Nanobody variants against an RND transporter

The target is an RND transporter from Pseudomonadota: MKKLIPLLAALALATPLYAQPVTPPAVQSSAMSEGVVRKIDVANGKITLRHGPLVNLDMPPMTMVFRVQPPALLSGIKVGDKVKFHVEQIDGTYTVTAIQAAP

The starting nanobody, numbered sequentially and not by an antibody scheme: EVQVVESGGGLVQPGGSLRLSCAASGFTGSTSDINRGWYRQAPGNQHERVAIITSEDYTEYPDSVKGRFTISRDNAKNTGYLQMNSLKSEDTAVYYCAAMQVAVDSKRYWGQGTQVTVSS

All structures and outcomes here are computed predictions, with variants compared by an interface score and none measured in an experiment.

1. The binder's A103, in CDR3, only grazes the target's V65, so what does A103F do? The variant is superior to the start by the score and becomes the incumbent, the design on which further edits are made. F103 rests against target K39 and T48, suggesting that the ring covers a surface alanine cannot reach. Among other changes, binder N35 gains a hydrogen bond to the backbone of target T63, and binder E56 a salt bridge with target R38.

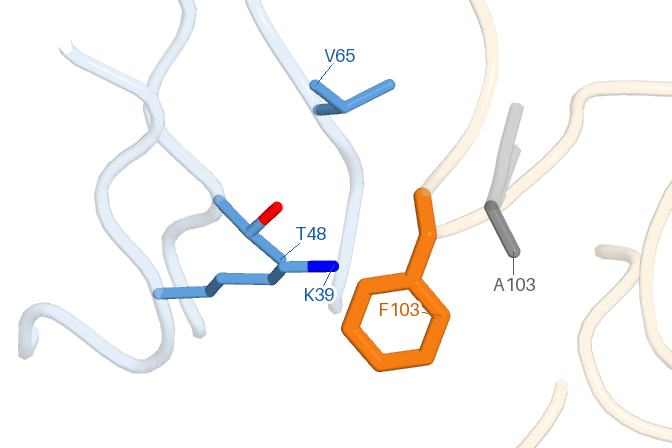
A103F near target K39, T48 and V65, with the old side chain in gray, the new one in orange and target residues in blue. Only one of the repeated predictions is pictured each time, with dashes for its possible hydrogen bonds; a bond that most other predictions lack is treated as absent in the text.

2. What happens with S106F, where the CDR3 serine hydrogen-bonds to the backbones of target V65 and R67, lies against F66 and Y94, and shares a backbone hydrogen bond with Y94? By the score, this variant is far inferior to the incumbent. No reliable pose is predicted, so its contacts are unknown. The serine sits close to the target's main chain, where a phenyl ring probably has no room.

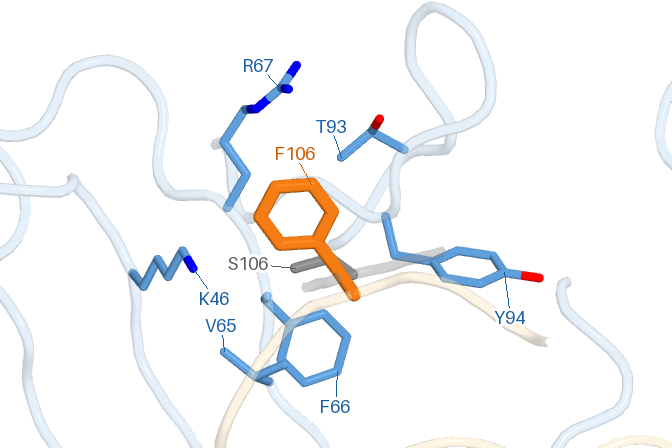
S106F with target K46, V65, F66, R67, T93 and Y94.

3. How does V102Y fare, given that this CDR3 valine touches target T63 and pairs its backbone with that of target V65? It is far inferior by the score, and the binder cannot be placed with confidence. A backbone pairing holds two chains close together, so the much larger tyrosine may pry them apart.

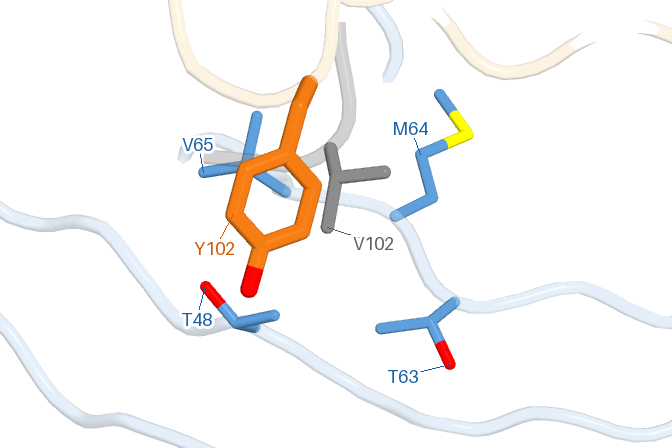
V102Y with target T48, T63, M64 and V65.

4. In CDR2, E56 forms salt bridges with target R38 and R50 and a hydrogen bond to T63; what follows from E56W? The result is far inferior by the score, with no dependable model of the complex. Tryptophan removes a negative charge that suits the arginines and adds a bulky ring, and either change could be responsible.

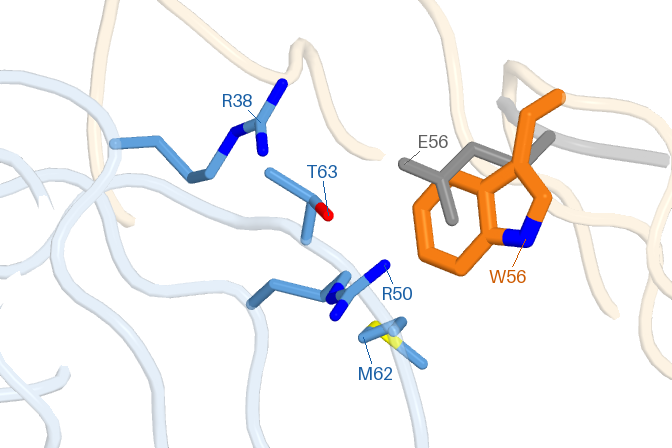
E56W with target R38, R50, M62 and T63.

5. What is the effect of D105I, at a CDR3 aspartate that makes only glancing contact with target V65? This variant is far inferior to the incumbent by the score and yields no trustworthy pose. The old contact does not explain so large a loss. Aspartate often supports turns that suit branched isoleucine poorly, so the loop's shape may be at stake.

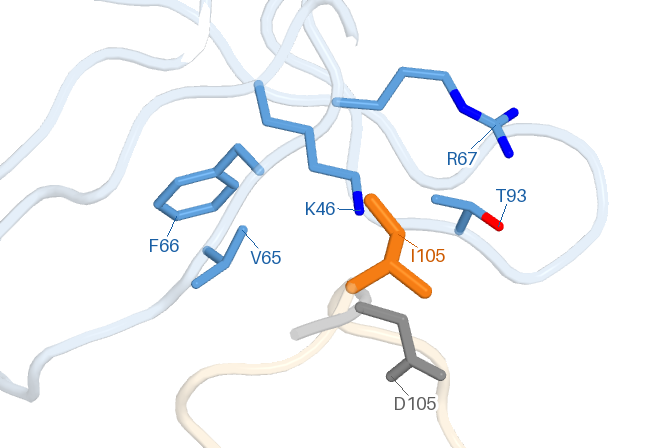
D105I with target K46, V65, F66, R67 and T93.

6. The binder's E60, in CDR2, just reaches the target's P60, so how does E60I compare? It is inferior by the score, and glutamate stays. I60 does settle against the proline, but binder M100 loses target M59, and binder S106 loses both its contact with target F66 and its hydrogen bond to the R67 backbone. These losses in CDR3 may outweigh the local gain.

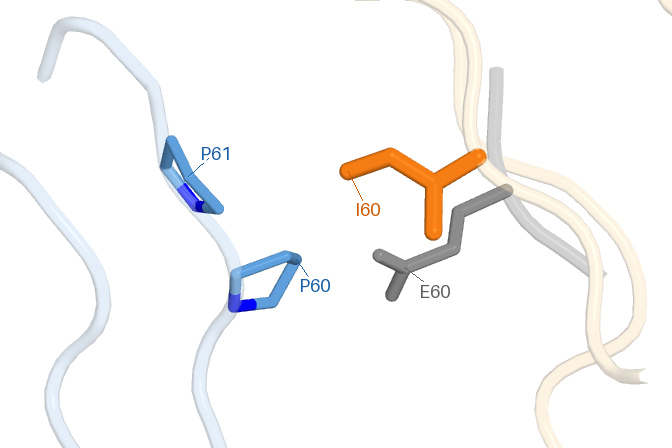
E60I with target P60 and P61.

7. What comes of Q101N, which shortens a CDR3 side chain that brushes target M64 and V65? The variant is about level with the incumbent by the score and is not carried forward. N101 has no lasting contact with the target, and the binder shifts. Binder Y58, V102 and F103 gain contacts with target P60, M64 and T63 respectively, while binder N35 loses target M62 and T63, and binder R49 loses target P60. The gains and losses seem to cancel.

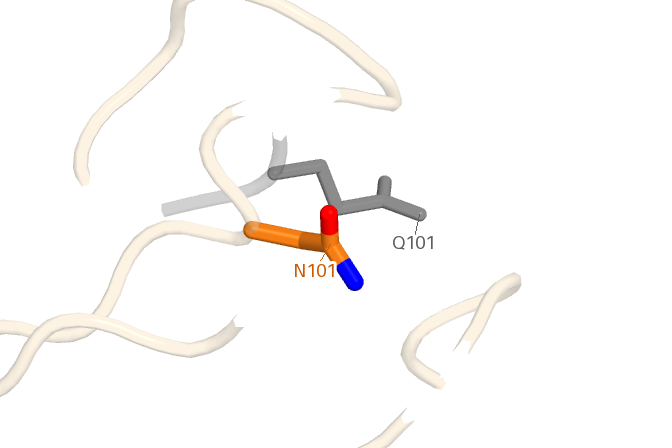
Q101N, with no target residue close enough to be drawn.

8. Binder S106 still hydrogen-bonds to the backbones of target V65, R67 and Y94 and sits against F66 and Y94; what does S106G do? By the score it is far superior, and it joins A103F in the new incumbent. G106 keeps only the backbone-to-backbone hydrogen bond with Y94, so added contacts do not explain the gain. Glycine may let the loop fit a tight space with less strain, which would also agree with the result for phenylalanine.

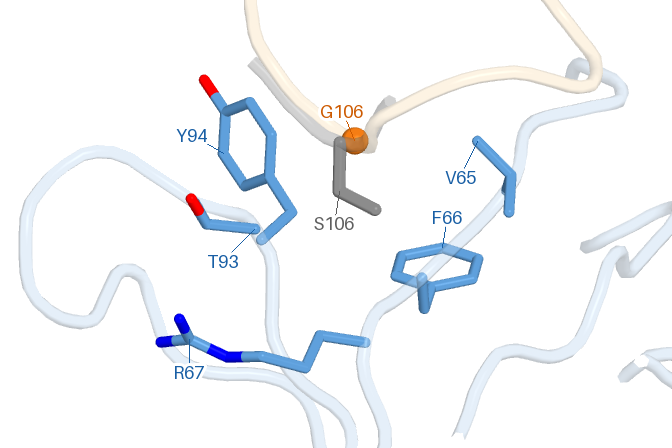
S106G with target V65, F66, R67, T93 and Y94.

9. How does E60Y fare, replacing the CDR2 glutamate that lightly touches target P60? The variant is superior by the score and becomes the incumbent. Y60 lies against target P60 and P61 and hydrogen-bonds to the P61 backbone. Elsewhere, binder R108 gains a hydrogen bond to target Y94, and binder R49 loses contact with target P60. Aromatic rings pair well with prolines, and tyrosine's ring and hydroxyl probably supply a fit that isoleucine cannot.

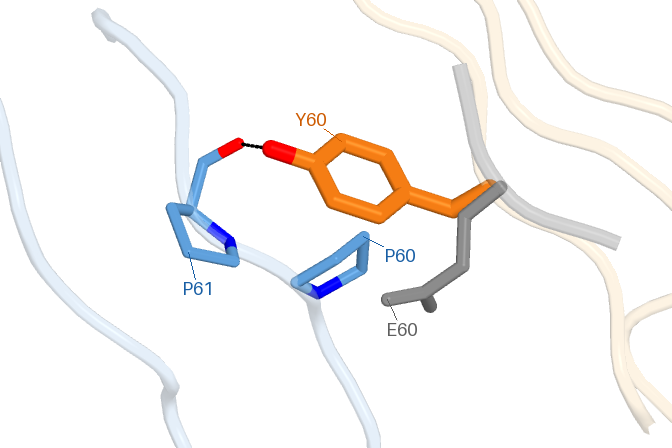
E60Y with target P60 and P61.

10. With the binder's F103 now resting on target T48, what does F103L change? It leaves the design far inferior by the score. L103 only skims target T48 and V65, and the pose moves. Among the rearrangements, binder N35 loses its hydrogen bond to target T63 and binder E56 its salt bridge with target R38, both of which accompany the introduction of phenylalanine. Since alanine and leucine both rank below it, the ring's reach and flat face seem to matter more than hydrophobicity alone.

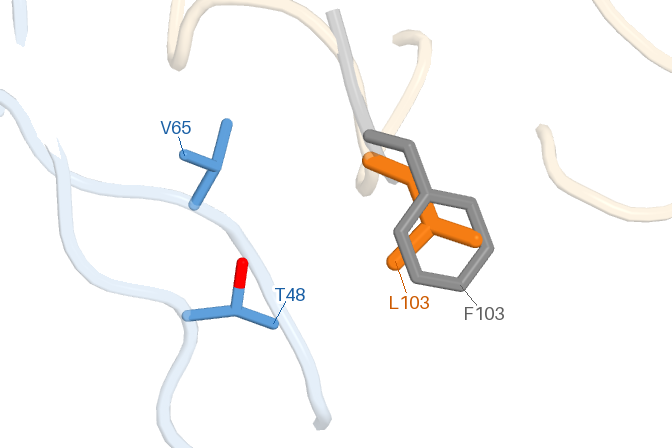
F103L with target T48 and V65, the old binder laid onto the new pose.

11. What follows from R108L, where the CDR3 arginine both lies against target Y94 and hydrogen-bonds to it? The score marks this variant as far inferior to the incumbent. L108 hardly reaches Y94, binder K107 loses target T93, and the salt bridge from binder R49 to target D58 disappears. Leucine is shorter and its side chain cannot donate a hydrogen bond, which likely loosens this end of the loop.

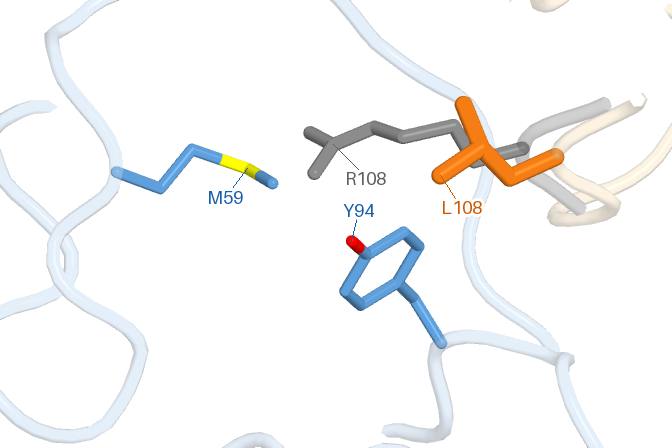
R108L with target M59 and Y94.

12. In CDR1, N35 touches target M62 and hydrogen-bonds to the backbone of T63, so what does N35M do? It is far inferior by the score. M35 contacts target M59 and M62 but gives up the hydrogen bond. Although CDR3 picks up some contacts, binder E56 loses its salt bridge with target R38, and binder Y60 its hydrogen bond to target P61. Even beside methionines, a short amide may position the binder better than a flexible hydrophobic chain.

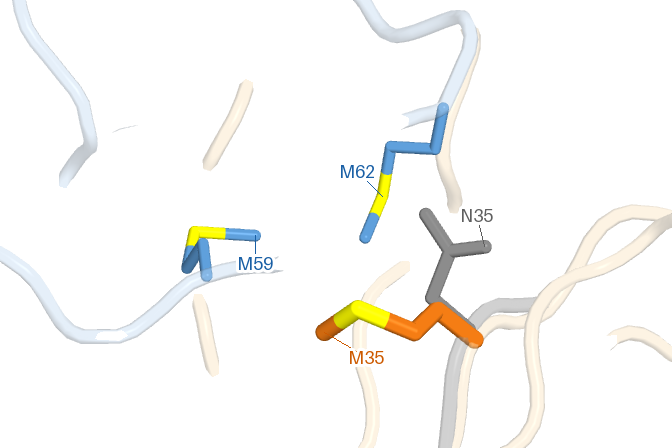
N35M with target M59 and M62, the old binder laid onto the new pose.

13. What happens when R108E reverses the charge of the binder arginine that rests on and hydrogen-bonds to target Y94? By the score, the variant is far inferior. E108 makes only faint contact with Y94, and binder K107 parts from target T93. The salt bridge to target R38 and the hydrogen bond to target P61 also go. Because neutral leucine fares poorly too, the loss of arginine's reach and hydrogen bond is a likelier cause than the negative charge alone.

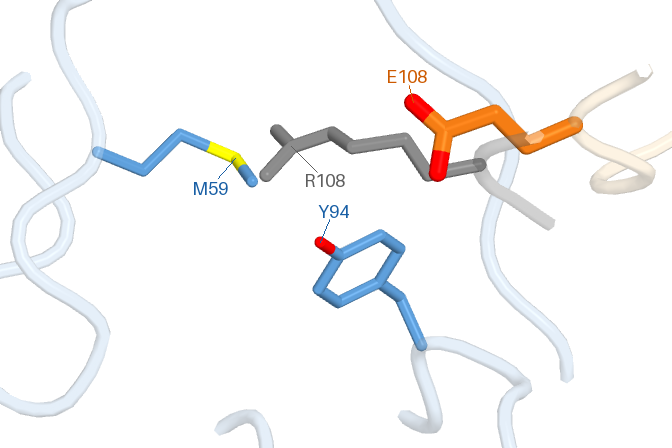
R108E with target M59 and Y94.

14. The binder's G106 meets target Y94 through a backbone hydrogen bond; how does G106D compare? It is far inferior to the incumbent by the score. D106 forms a salt bridge with target K46 and touches V65, but the bond to Y94 is gone. Among other shifts, binder M100 loses target Y94 and binder N35 loses target M62. As glycine outranks serine too, and phenylalanine fares poorly, a side chain here probably hinders the loop's seating, even when it finds a charged partner.

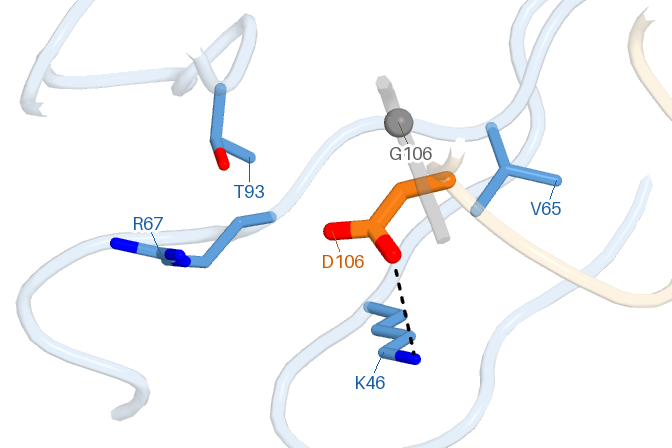
G106D with target K46, V65, R67 and T93.

15. What is the effect of Y60M, given that the binder's tyrosine covers target P60 and P61 and hydrogen-bonds to the P61 backbone? The outcome is far inferior by the score. M60 touches only P60, while binder K107 loses target T93 and binder R49 gains a hydrogen bond to the backbone of target D58. Like isoleucine, methionine misses P61, which suggests that engaging this proline is what sets tyrosine apart.

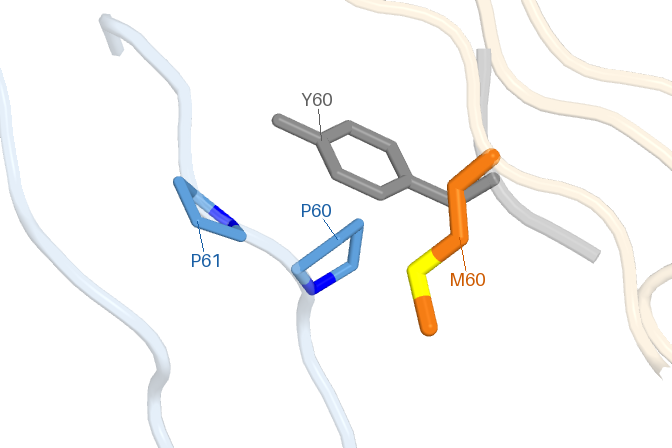
Y60M with target P60 and P61.

16. How does R108T fare, putting a small polar side chain where the binder's arginine contacts and hydrogen-bonds to target Y94? This variant is far inferior by the score. T108 keeps no steady hold on the target. Binder F103 gains contacts with target R38 and K39, but the backbones of binder V102 and V104 lose their hydrogen bonds to target V65 and K46. Threonine can form hydrogen bonds, yet it appears too short to reach Y94.

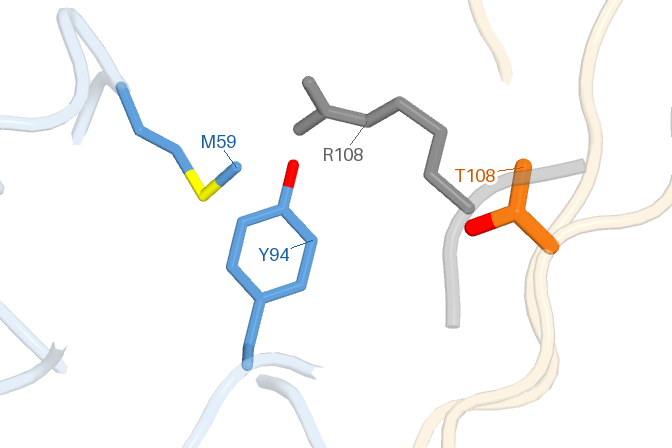
R108T with target M59 and Y94.

The best design overall is variant 9, which carries A103F, S106G and E60Y. It is far superior to the start by the score, and its interface is predicted with confidence.

Its sequence: EVQVVESGGGLVQPGGSLRLSCAASGFTGSTSDINRGWYRQAPGNQHERVAIITSEDYTYYPDSVKGRFTISRDNAKNTGYLQMNSLKSEDTAVYYCAAMQVFVDGKRYWGQGTQVTVSS

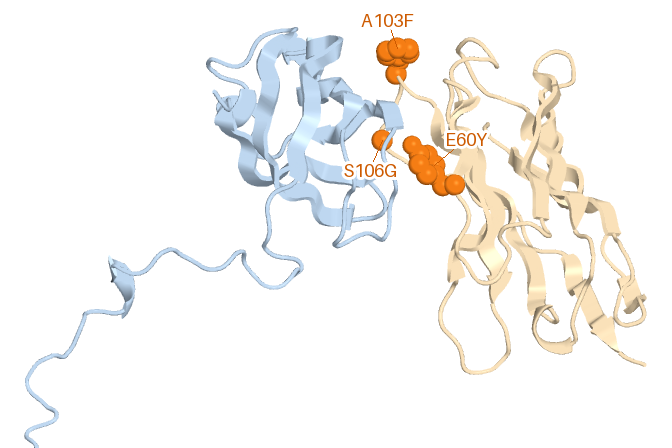
The whole final complex, with the target in pale blue, the binder in pale orange and the side chains that differ from the start as orange spheres.

The predictions favor a binder whose CDR3 lies close along the target's strands, with backbone hydrogen bonds from V102, V104 and G106 to target V65, K46 and Y94 respectively. In that loop they prefer phenylalanine at 103 over target T48, glycine at 106, and arginine at 108 to reach target Y94. Outside CDR3, they favor tyrosine at 60 against target P60 and P61, asparagine at 35 for the backbone of target T63, and glutamate at 56 near target R38. Binder R49, I52, T54, M100 and K107 also contribute to the modelled interface, but no variant tests them.

The predictions disfavor large rings at binder positions 56, 102 and 106, shorter replacements for R108, and aliphatic side chains at 35, 60 and 103. They also favor keeping D105 over isoleucine, despite its slight contact with the target. A new hydrophobic contact or salt bridge is not expected to help when it comes at the cost of hydrogen bonds to this target's backbone.